Designing a minibinder for a Coriobacteriales ATP-binding protein

The target, an ATP-binding protein from Coriobacteriales: MSQNVSITVPADPEYARPVRMLAANLAVLAGLSVEDVEDARMVAEEGFVWCCATEPDAVAIEFKVGEGNVAISYAFGPSELAEDDQTSTYAELILSAVCDECSYDEATRTLRLTKSADVADA

The starting minibinder: MSERLRRLDELKEAFEEFDAGLDRMTPEEAKRELERRFGPFADLPEGRQFLEVSIHRVETAPRFGSDVPTLIRRFFKNLLRKGKAEARR

Predicted starting complex, target first:
């Protein structure tokens, strides 16, 4: 059974710290290893970096915490800035490398990430 | 062993040398070392992605208070793992 934790924060880089700290603590509650907790922390921050790149008013973040799994959804509204040609691209590269699932729905401006415990590393 | 797997092993060795000094580098030193050590791997997707992403995050880190050494290490490990899995197909 998963549990939901939701926050809404300004799309302001200073709020990256609360976001990554919450993600790390929830990953611990999900039972992730130390290394997977660090990955969860990193992907949560990169998702927030992506959201901030277009300077929306705020970012709504939902964490779904299960056994060995954390899923993160970011919903951020429209912004005045056009697509950031490098920041979001580089964030996506990190997310694609680290996340088990990563998808972005441009129509709803919703980014979804999943990090699960690594069971087959070798 | 495939040529790509061999190149990925060379990339790993370059990273290990870079990593040895990473905690002592200033941001400017890190960018120079990234370019110097990983520029030769720009023809390899993993090398190019690592170089470009890492330089960008070094430059943006102050805005977000990021732990850059940890980010670089975790990104590299995951990128290398994914690259080796793809090369074995």
């Amino acid at each position: 059974m998963s549990q939901n934790v939701s926050i809404t924060v300004p799309a302001d880089p200073e709020y990256a710290r609360p976001v990554r700290m919450l993600a790390a603590n929830l990953a611990v509650l999900a039972g992730l290893s130390v290394e997977d907790v660090e990955d969860a922390r990193m992907v949560a921050e990169e998702g927030f970096v992506w959201c901030c790149a277009t300077e929306p008013d705020a970012v709504a973040i939902e964490f779904k915490v299960g056994e060995g799994n954390v899923a993160i959804s970011y919903a951020f509204g429209p912004s005045e800035l056009a697509e950031d040609d490098q920041t979001s691209t580089y964030a996506e590269l990190i997310l694609s490398a680290v996340c088990d699932e990563c998808s972005y729905d441009e129509a709803t401006r919703t980014l979804r990430l999943t990090k699960s415990a690594d069971v087959a590393d070798a | 062993m495939s040529e790509r797997l061999r190149r990925l092993d060379e990339l790993k060795e370059a990273f290990e040398e870079f990593d040895a000094g990473l905690d002592r580098m200033t941001p400017e030193e890190a960018k120079r070392e990234l370019e110097r050590r990983f520029g030769p791997f720009a023809d390899l997707p993993e090398g190019r992605q690592f170089l470009e992403v890492s330089i960008h995050r070094v430059e943006t880190a102050p805005r977000f208070g990021s732990d850059v050494p940890t980010l670089i290490r975790r990104f590299f490990k995951n990128l290398l793992r994914k690259g080796k899995a793809e090369a074995r197909r």

All structures and binding effects described here came from computation, and none from experiment.

The first step was N78H, in the binder's fourth helix, where Asn78 hydrogen-bonded to the target's Asp39 and rested against Val98. Predicted binding was stronger, and the variant became the running best. Histidine kept both contacts and also packed against the target's Asp39 and Ala97. Its ring probably offered more surface while still serving as a hydrogen-bond partner.

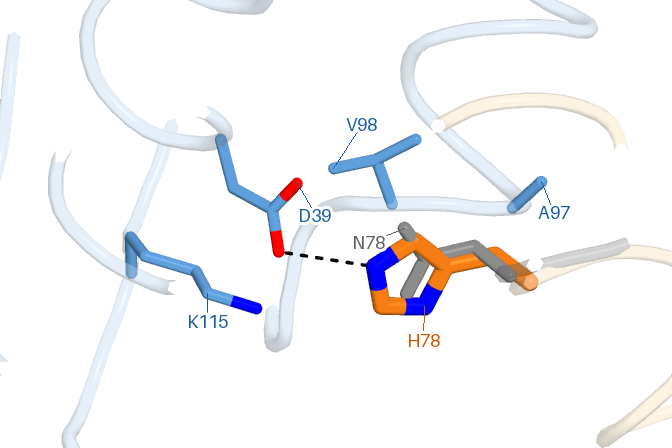
N78H near the target's Asp39, Ala97 and Val98, with the old side chain gray, the new one orange and target residues blue. Each close-up shows one of several predicted models, with close polar atoms joined by dashes; the discussion ignores those that don't recur across predictions.

Next came P45R in helix 3 and T70N in helix 4, neither at a position with a steady target contact. The modelled interface improved, and both were carried forward. Arg45 made no lasting contact and Asn70 only grazed the target's Glu38 and Arg41, but the binder's Arg74 gained a salt bridge to Glu35 and packing against Glu38. The benefit may have been indirect, and could not be assigned to either substitution.

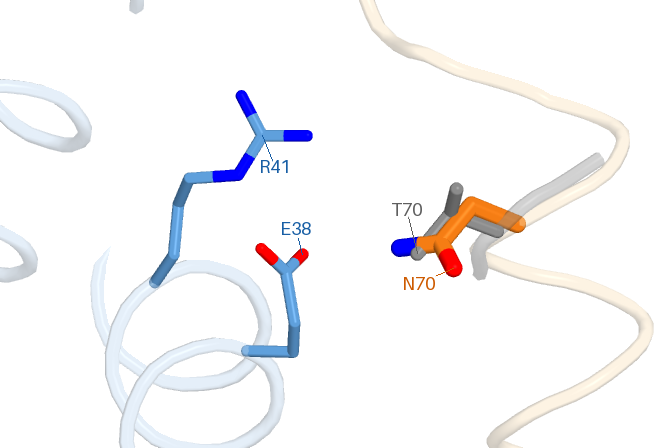
T70N beside the target's Glu38 and Arg41.

The third step combined V53A and L71N. Val53, in helix 3, lay against the target's Tyr90, Leu93 and Ile94, while Leu71, in helix 4, touched Met42. The pair was predicted to be very harmful and was dropped. No reliable binding arrangement emerged. Two hydrophobic contacts had been altered at once, so either could have been responsible.

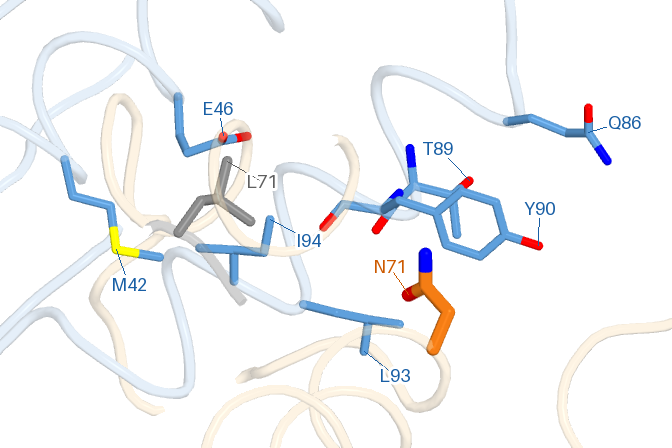
L71N overlaid on the earlier pose, with target residues including Met42, Glu46 and Ile94.

R74N and H78Y followed. The binder's Arg74 formed salt bridges with the target's Glu35 and Asp39 and lay along Glu38 and Met42, and His78 bonded to Asp39. Predicted binding was much weaker, with no dependable placement of the binder, and the running best stood. Asparagine lacks arginine's reach and charge, and tyrosine is bulkier than histidine, so either might have spoiled the fit to this acidic patch.

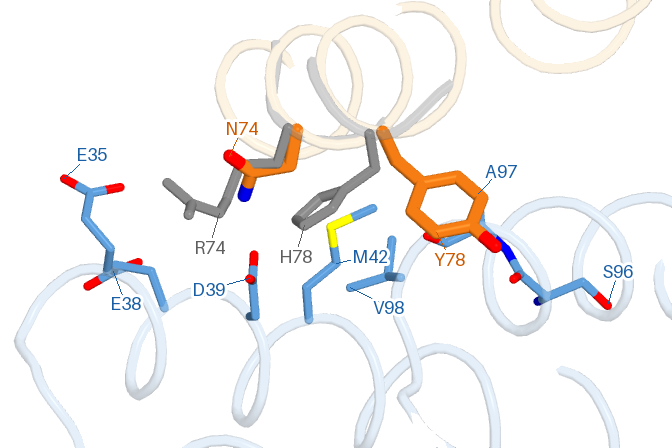
R74N and H78Y overlaid on the earlier pose, near the target's Glu35, Glu38, Asp39 and Met42.

S66A changed the loop between helices 3 and 4, where Ser66 hydrogen-bonded to the target's Glu45. The modelled interface deteriorated, so serine stayed. Alanine, having no hydroxyl, merely brushed Glu45, and the binder's Phe64 lost its contact with Ala16 and its backbone bond to Arg20. Despite new contacts from helix 4, this suggested that the serine helped seat the loop.

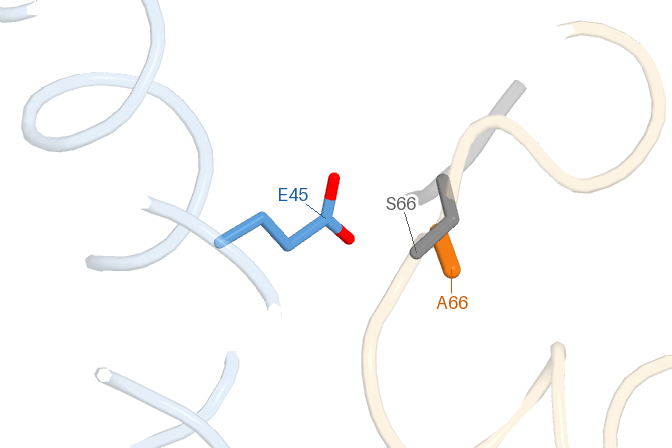
S66A next to the target's Glu45.

The sixth step tried V53A alone, trimming the side chain that met the target's Tyr90, Leu93 and Ile94. It was predicted to be very harmful and was discarded. The binder had no convincing docked position, probably because alanine left this hydrophobic patch underfilled. That could account for the third step's result, leaving the effect of L71N unknown.

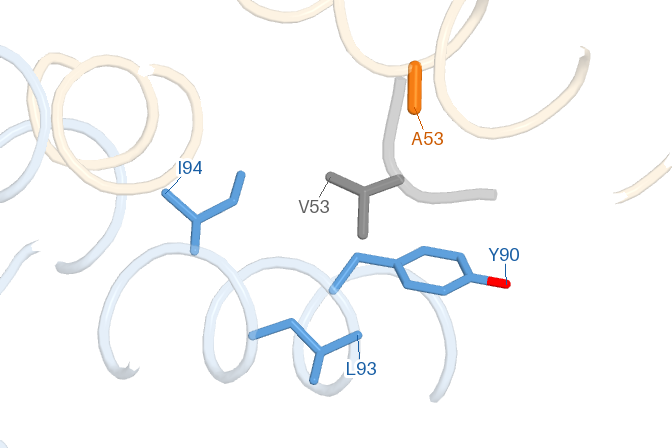
V53A overlaid on the earlier pose, facing the target's Tyr90, Leu93 and Ile94.

V53A was then paired with H56W, one helical turn away, where His56 touched the target's Gln86, Thr87 and Tyr90. Together they were predicted to be harmless, but with no clear gain the running best was unchanged. Ala53 lost Leu93, whereas Trp56 spread across the target's Val49, Thr87, Tyr90, Ala91 and Ile94. Since V53A alone had been so costly, tryptophan evidently compensated, most likely by supplying hydrophobic surface nearby.

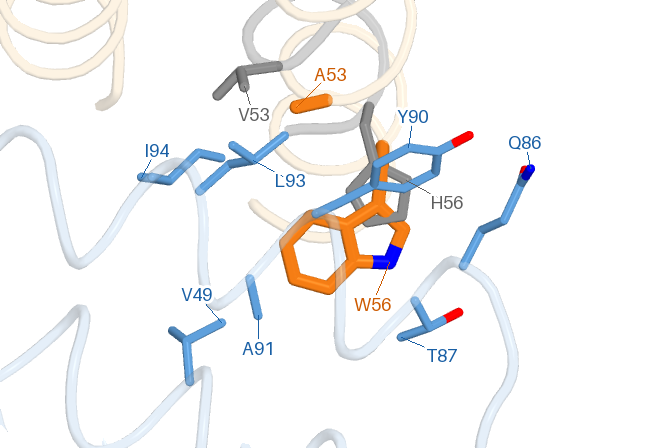
H56W and V53A among the target's Val49, Thr87, Tyr90, Ala91, Leu93 and Ile94.

The eighth step made T60E, at a helix 3 position with no steady contact, and H78N, replacing the histidine that met the target's Asp39, Ala97 and Val98. Predicted binding became much weaker, and neither was kept. Asn78 retained the hydrogen bond but packed only on Val98, Glu60 skimmed the target's Val49 and Thr87, and the binder's Arg74 lost its bridge to Glu35. Undoing the first step probably cost something, and a charge near hydrophobic Val49 may have added to it.

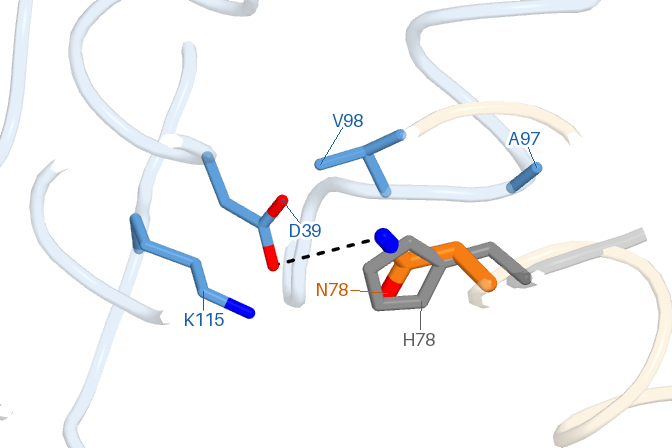
H78N with the target's Asp39, Ala97 and Val98.

H56F put another aromatic ring in place of the histidine lying on the target's Gln86, Thr87 and Tyr90. The modelled interface deteriorated sharply, and the substitution was rejected. Phe56 touched only Tyr90 and Ile94, and the binder shifted, separating its Val53 from Tyr90 and its Phe64 from Ala16 and Arg20. Aromatic character alone seemed insufficient. Histidine and tryptophan both reached Thr87, perhaps through their shape or their ring nitrogen.

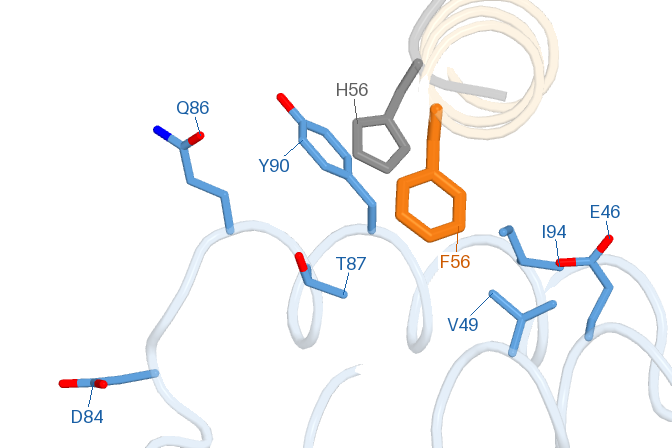
H56F near the target's Val49, Gln86, Thr87, Tyr90 and Ile94.

The tenth step combined F64I, N70Q, L71H and K82F. Phe64, at the end of helix 3, covered the target's Pro13, Ala16, Val49 and Cys52. In helix 4, Asn70 grazed Glu38 and Arg41, Leu71 met Met42, and Lys82 touched Ala97 and bonded to the backbone of Ser96. The set was predicted to be very harmful and was abandoned. Gln70 packed on Glu38 and His71 added Ile94, but Ile64 traded Cys52 for Glu45 and Phe82 made no steady contact. Losing the aromatic ring or the lysine's bond may have mattered, though neither was isolated.

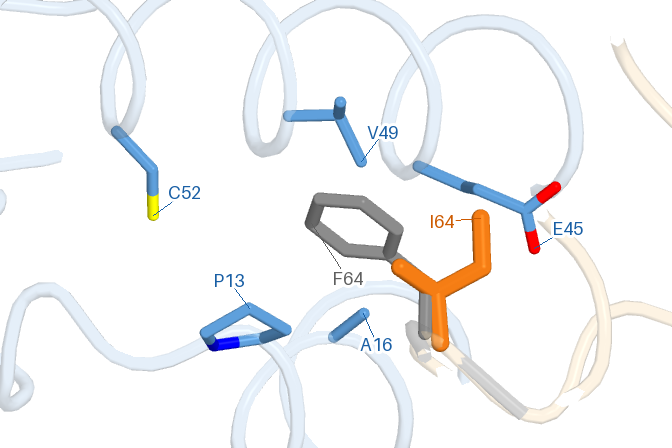
F64I beside the target's Pro13, Ala16, Glu45, Val49 and Cys52.

F75M replaced a helix 4 ring that sat against the target's Ile94 and Ala97. Predicted binding was far weaker, so phenylalanine remained. Met75 reached only Ile94, suggesting that a flexible chain filled this space less well than a rigid ring.

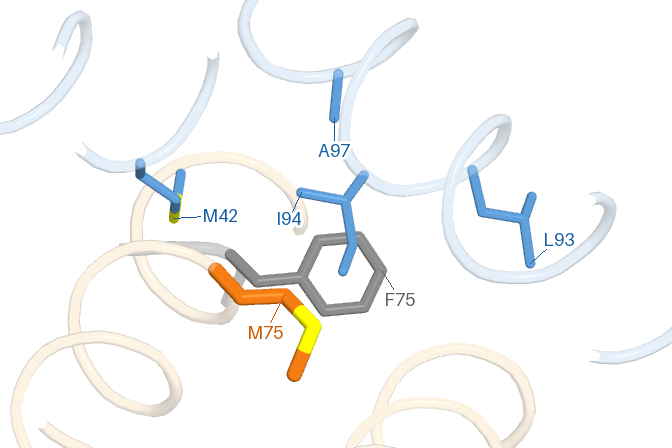
F75M near the target's Met42, Leu93, Ile94 and Ala97.

Then came R57G, R63K, G65A and F75V. In helix 3, Arg57 bridged to the target's Glu46, bonded to the backbone of Thr87 and touched Ile94, while Arg63 brushed Pro13 and Glu14. The loop's Gly65 bonded through its backbone to Arg20, and Phe75 covered Ile94 and Ala97. The modelled interface deteriorated badly, and all four were dropped. With no trustworthy pose, the cause was unclear. Glycine can destabilize a helix, alanine can strain a tight loop, and valine offers less surface than phenylalanine.

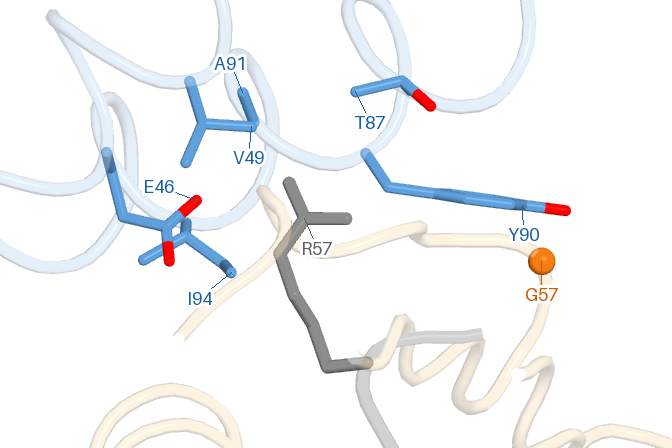
R57G overlaid on the earlier pose, near the target's Glu46, Thr87 and Ile94.

E52K and F64Y altered helix 3, where Glu52 leaned on the target's Tyr90 and Phe64 covered Pro13, Ala16, Val49 and Cys52. This pair was predicted to be very harmful and was set aside. The binder could not be placed with confidence. A hydroxyl in a largely nonpolar pocket was one plausible cause, and the charge reversal another.

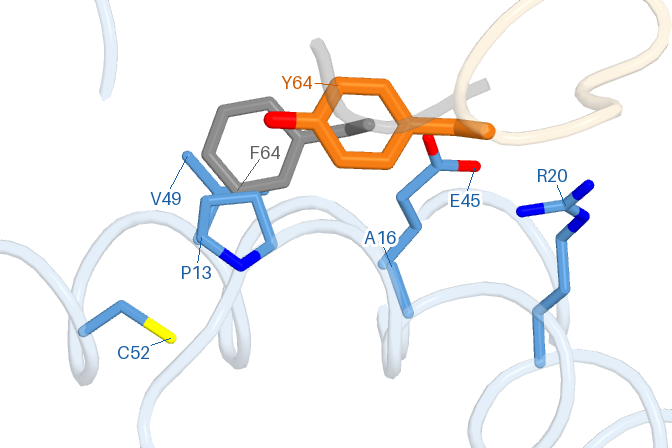
F64Y with the target's Pro13, Ala16, Arg20, Val49 and Cys52.

F75Y added a hydroxyl to the binder's ring lying on the target's Ile94 and Ala97. Predicted binding was much weaker, and the running best held. Tyr75 touched Met42 and Ile94 but lost Ala97, as methionine had. The site appeared to want both the shape and the nonpolar tip of phenylalanine.

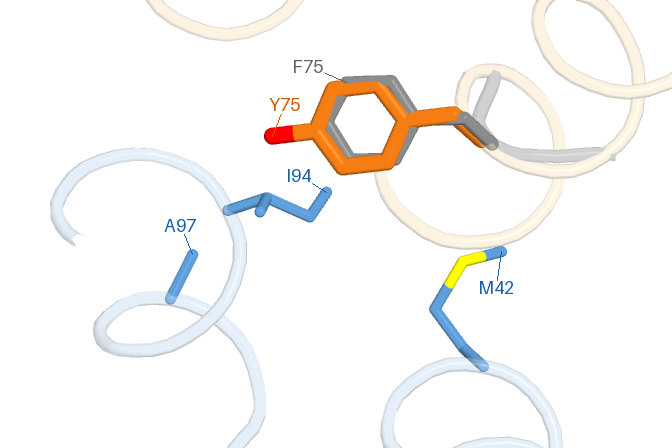
F75Y near the target's Met42, Ile94 and Ala97, with the earlier binder overlaid on the new pose.

Q49I changed the helix 3 glutamine that rested on the target's Leu93. The modelled interface deteriorated severely, and glutamine was retained. No credible pose was found. Isoleucine might seem a natural partner for leucine, and the contacts did not explain the loss.

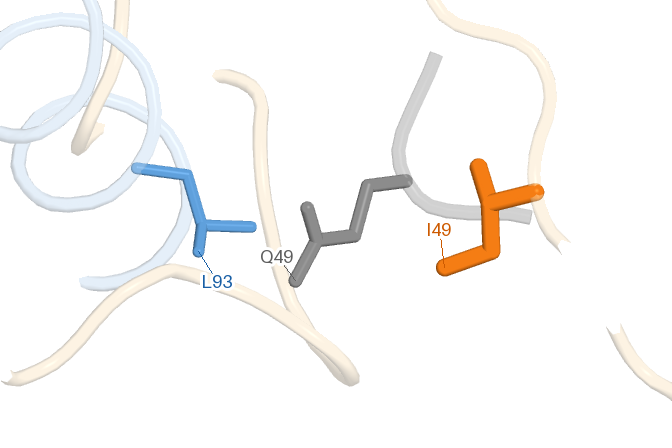
Q49I overlaid on the earlier pose, beside the target's Leu93.

R63D reversed the charge of a binder residue that only brushed the target's Pro13 and Glu14. It was predicted to be very harmful and was not adopted. Asp63 had no steady contact, and the binder's Arg74 came away from Glu38. Such small changes hardly explained the result, although repulsion from the acidic target may have contributed.

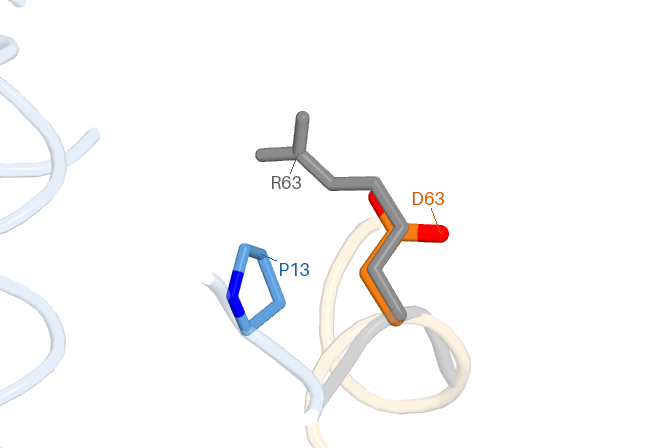
R63D near the target's Pro13.

The seventeenth step combined L5E, H56W, R57L and L71N. Leu5, in helix 1, had no steady target contact. His56 touched the target's Gln86, Thr87 and Tyr90, Arg57 engaged Glu46, Thr87 and Ile94, and Leu71 met Met42. Predicted binding was much stronger, and this became the running best.

Trp56 again covered the target's Val49, Thr87, Tyr90, Ala91 and Ile94, now with the binder's Val53 intact. Leu57 gave up the salt bridge and hydrogen bond but kept Ile94. Asn71 stayed on Met42 and added hydrogen bonds to Arg41 and Glu45, while Glu5 made no steady contact. Broader hydrophobic packing and new polar bonds were the likely reasons, though no single substitution could take the credit.

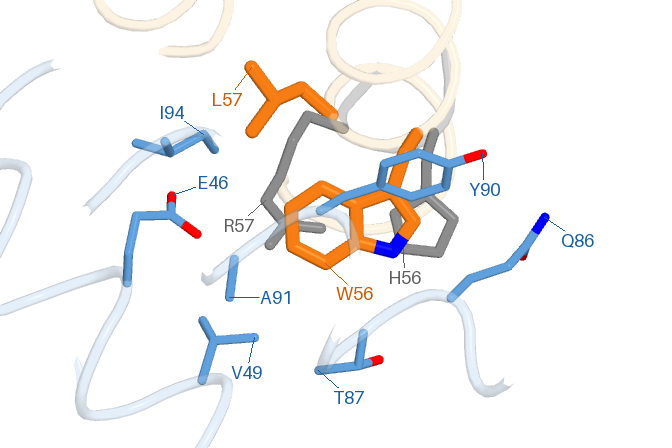
H56W and R57L among the target's Glu46, Val49, Thr87, Tyr90, Ala91 and Ile94.

W56M and N71W replaced the binder's tryptophan on that broad patch and its asparagine bonded to the target's Arg41 and Glu45. The modelled interface deteriorated greatly, and both were rejected. No reliable pose remained. Methionine probably covered too little, or tryptophan crowded a site suited to a small polar residue, or both.

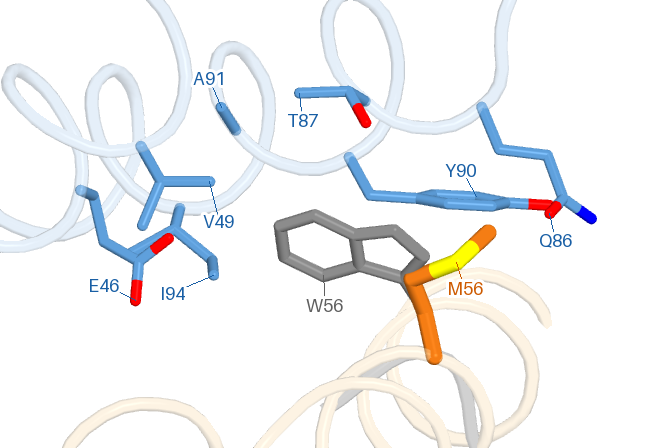
W56M overlaid on the earlier pose, near the target's Val49, Thr87, Tyr90, Ala91 and Ile94.

The best design overall came from the seventeenth step and carried L5E, P45R, H56W, R57L, T70N, L71N and N78H. Its modelled interface was confident, and its predicted binding far stronger than the starting design's.

Its sequence: MSERERRLDELKEAFEEFDAGLDRMTPEEAKRELERRFGPFADLREGRQFLEVSIWLVETAPRFGSDVPNNIRRFFKHLLRKGKAEARR

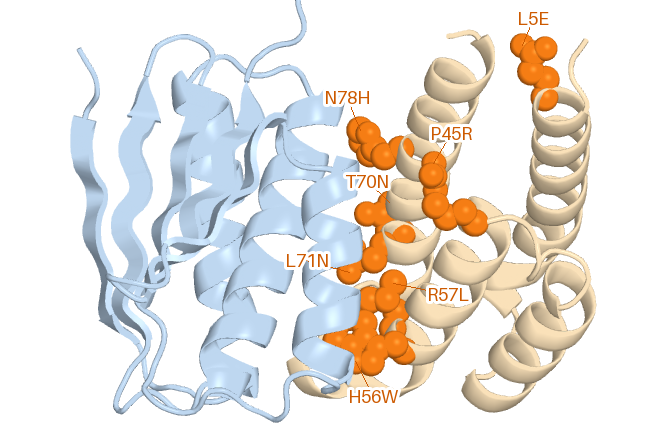
The final complex, with the target pale blue, the binder pale orange and side chains that differ from the start as orange spheres.

For this target, the predictions favored a closely fitted hydrophobic core around its Tyr90, Leu93, Ile94 and Ala97. The binder supplied this with Val53, a broad Trp56, Leu57 and Phe75, flanked by Gln49 and Glu52, while Phe64 covered the patch around the target's Pro13, Ala16 and Val49.

Around that core, they favored well-placed polar partners. These were the binder's Ser66 and Asn71 for the target's Glu45, Asn71 also for Arg41, and the backbone of residues 64 and 65 for Arg20. Positively charged Arg74 and Lys77, with the hydrogen-bonding ring of His78, served the acidic Glu35 and Asp39, and Lys82 reached the backbone of Ser96.

The predictions argued against shrinking the binder's Val53 without compensation, removing the hydroxyl at 66, and placing isoleucine at 49, phenylalanine at 56, aspartate at 63, or methionine or tyrosine at 75. They favored side chains matched to each site in shape and polarity over hydrophobicity alone.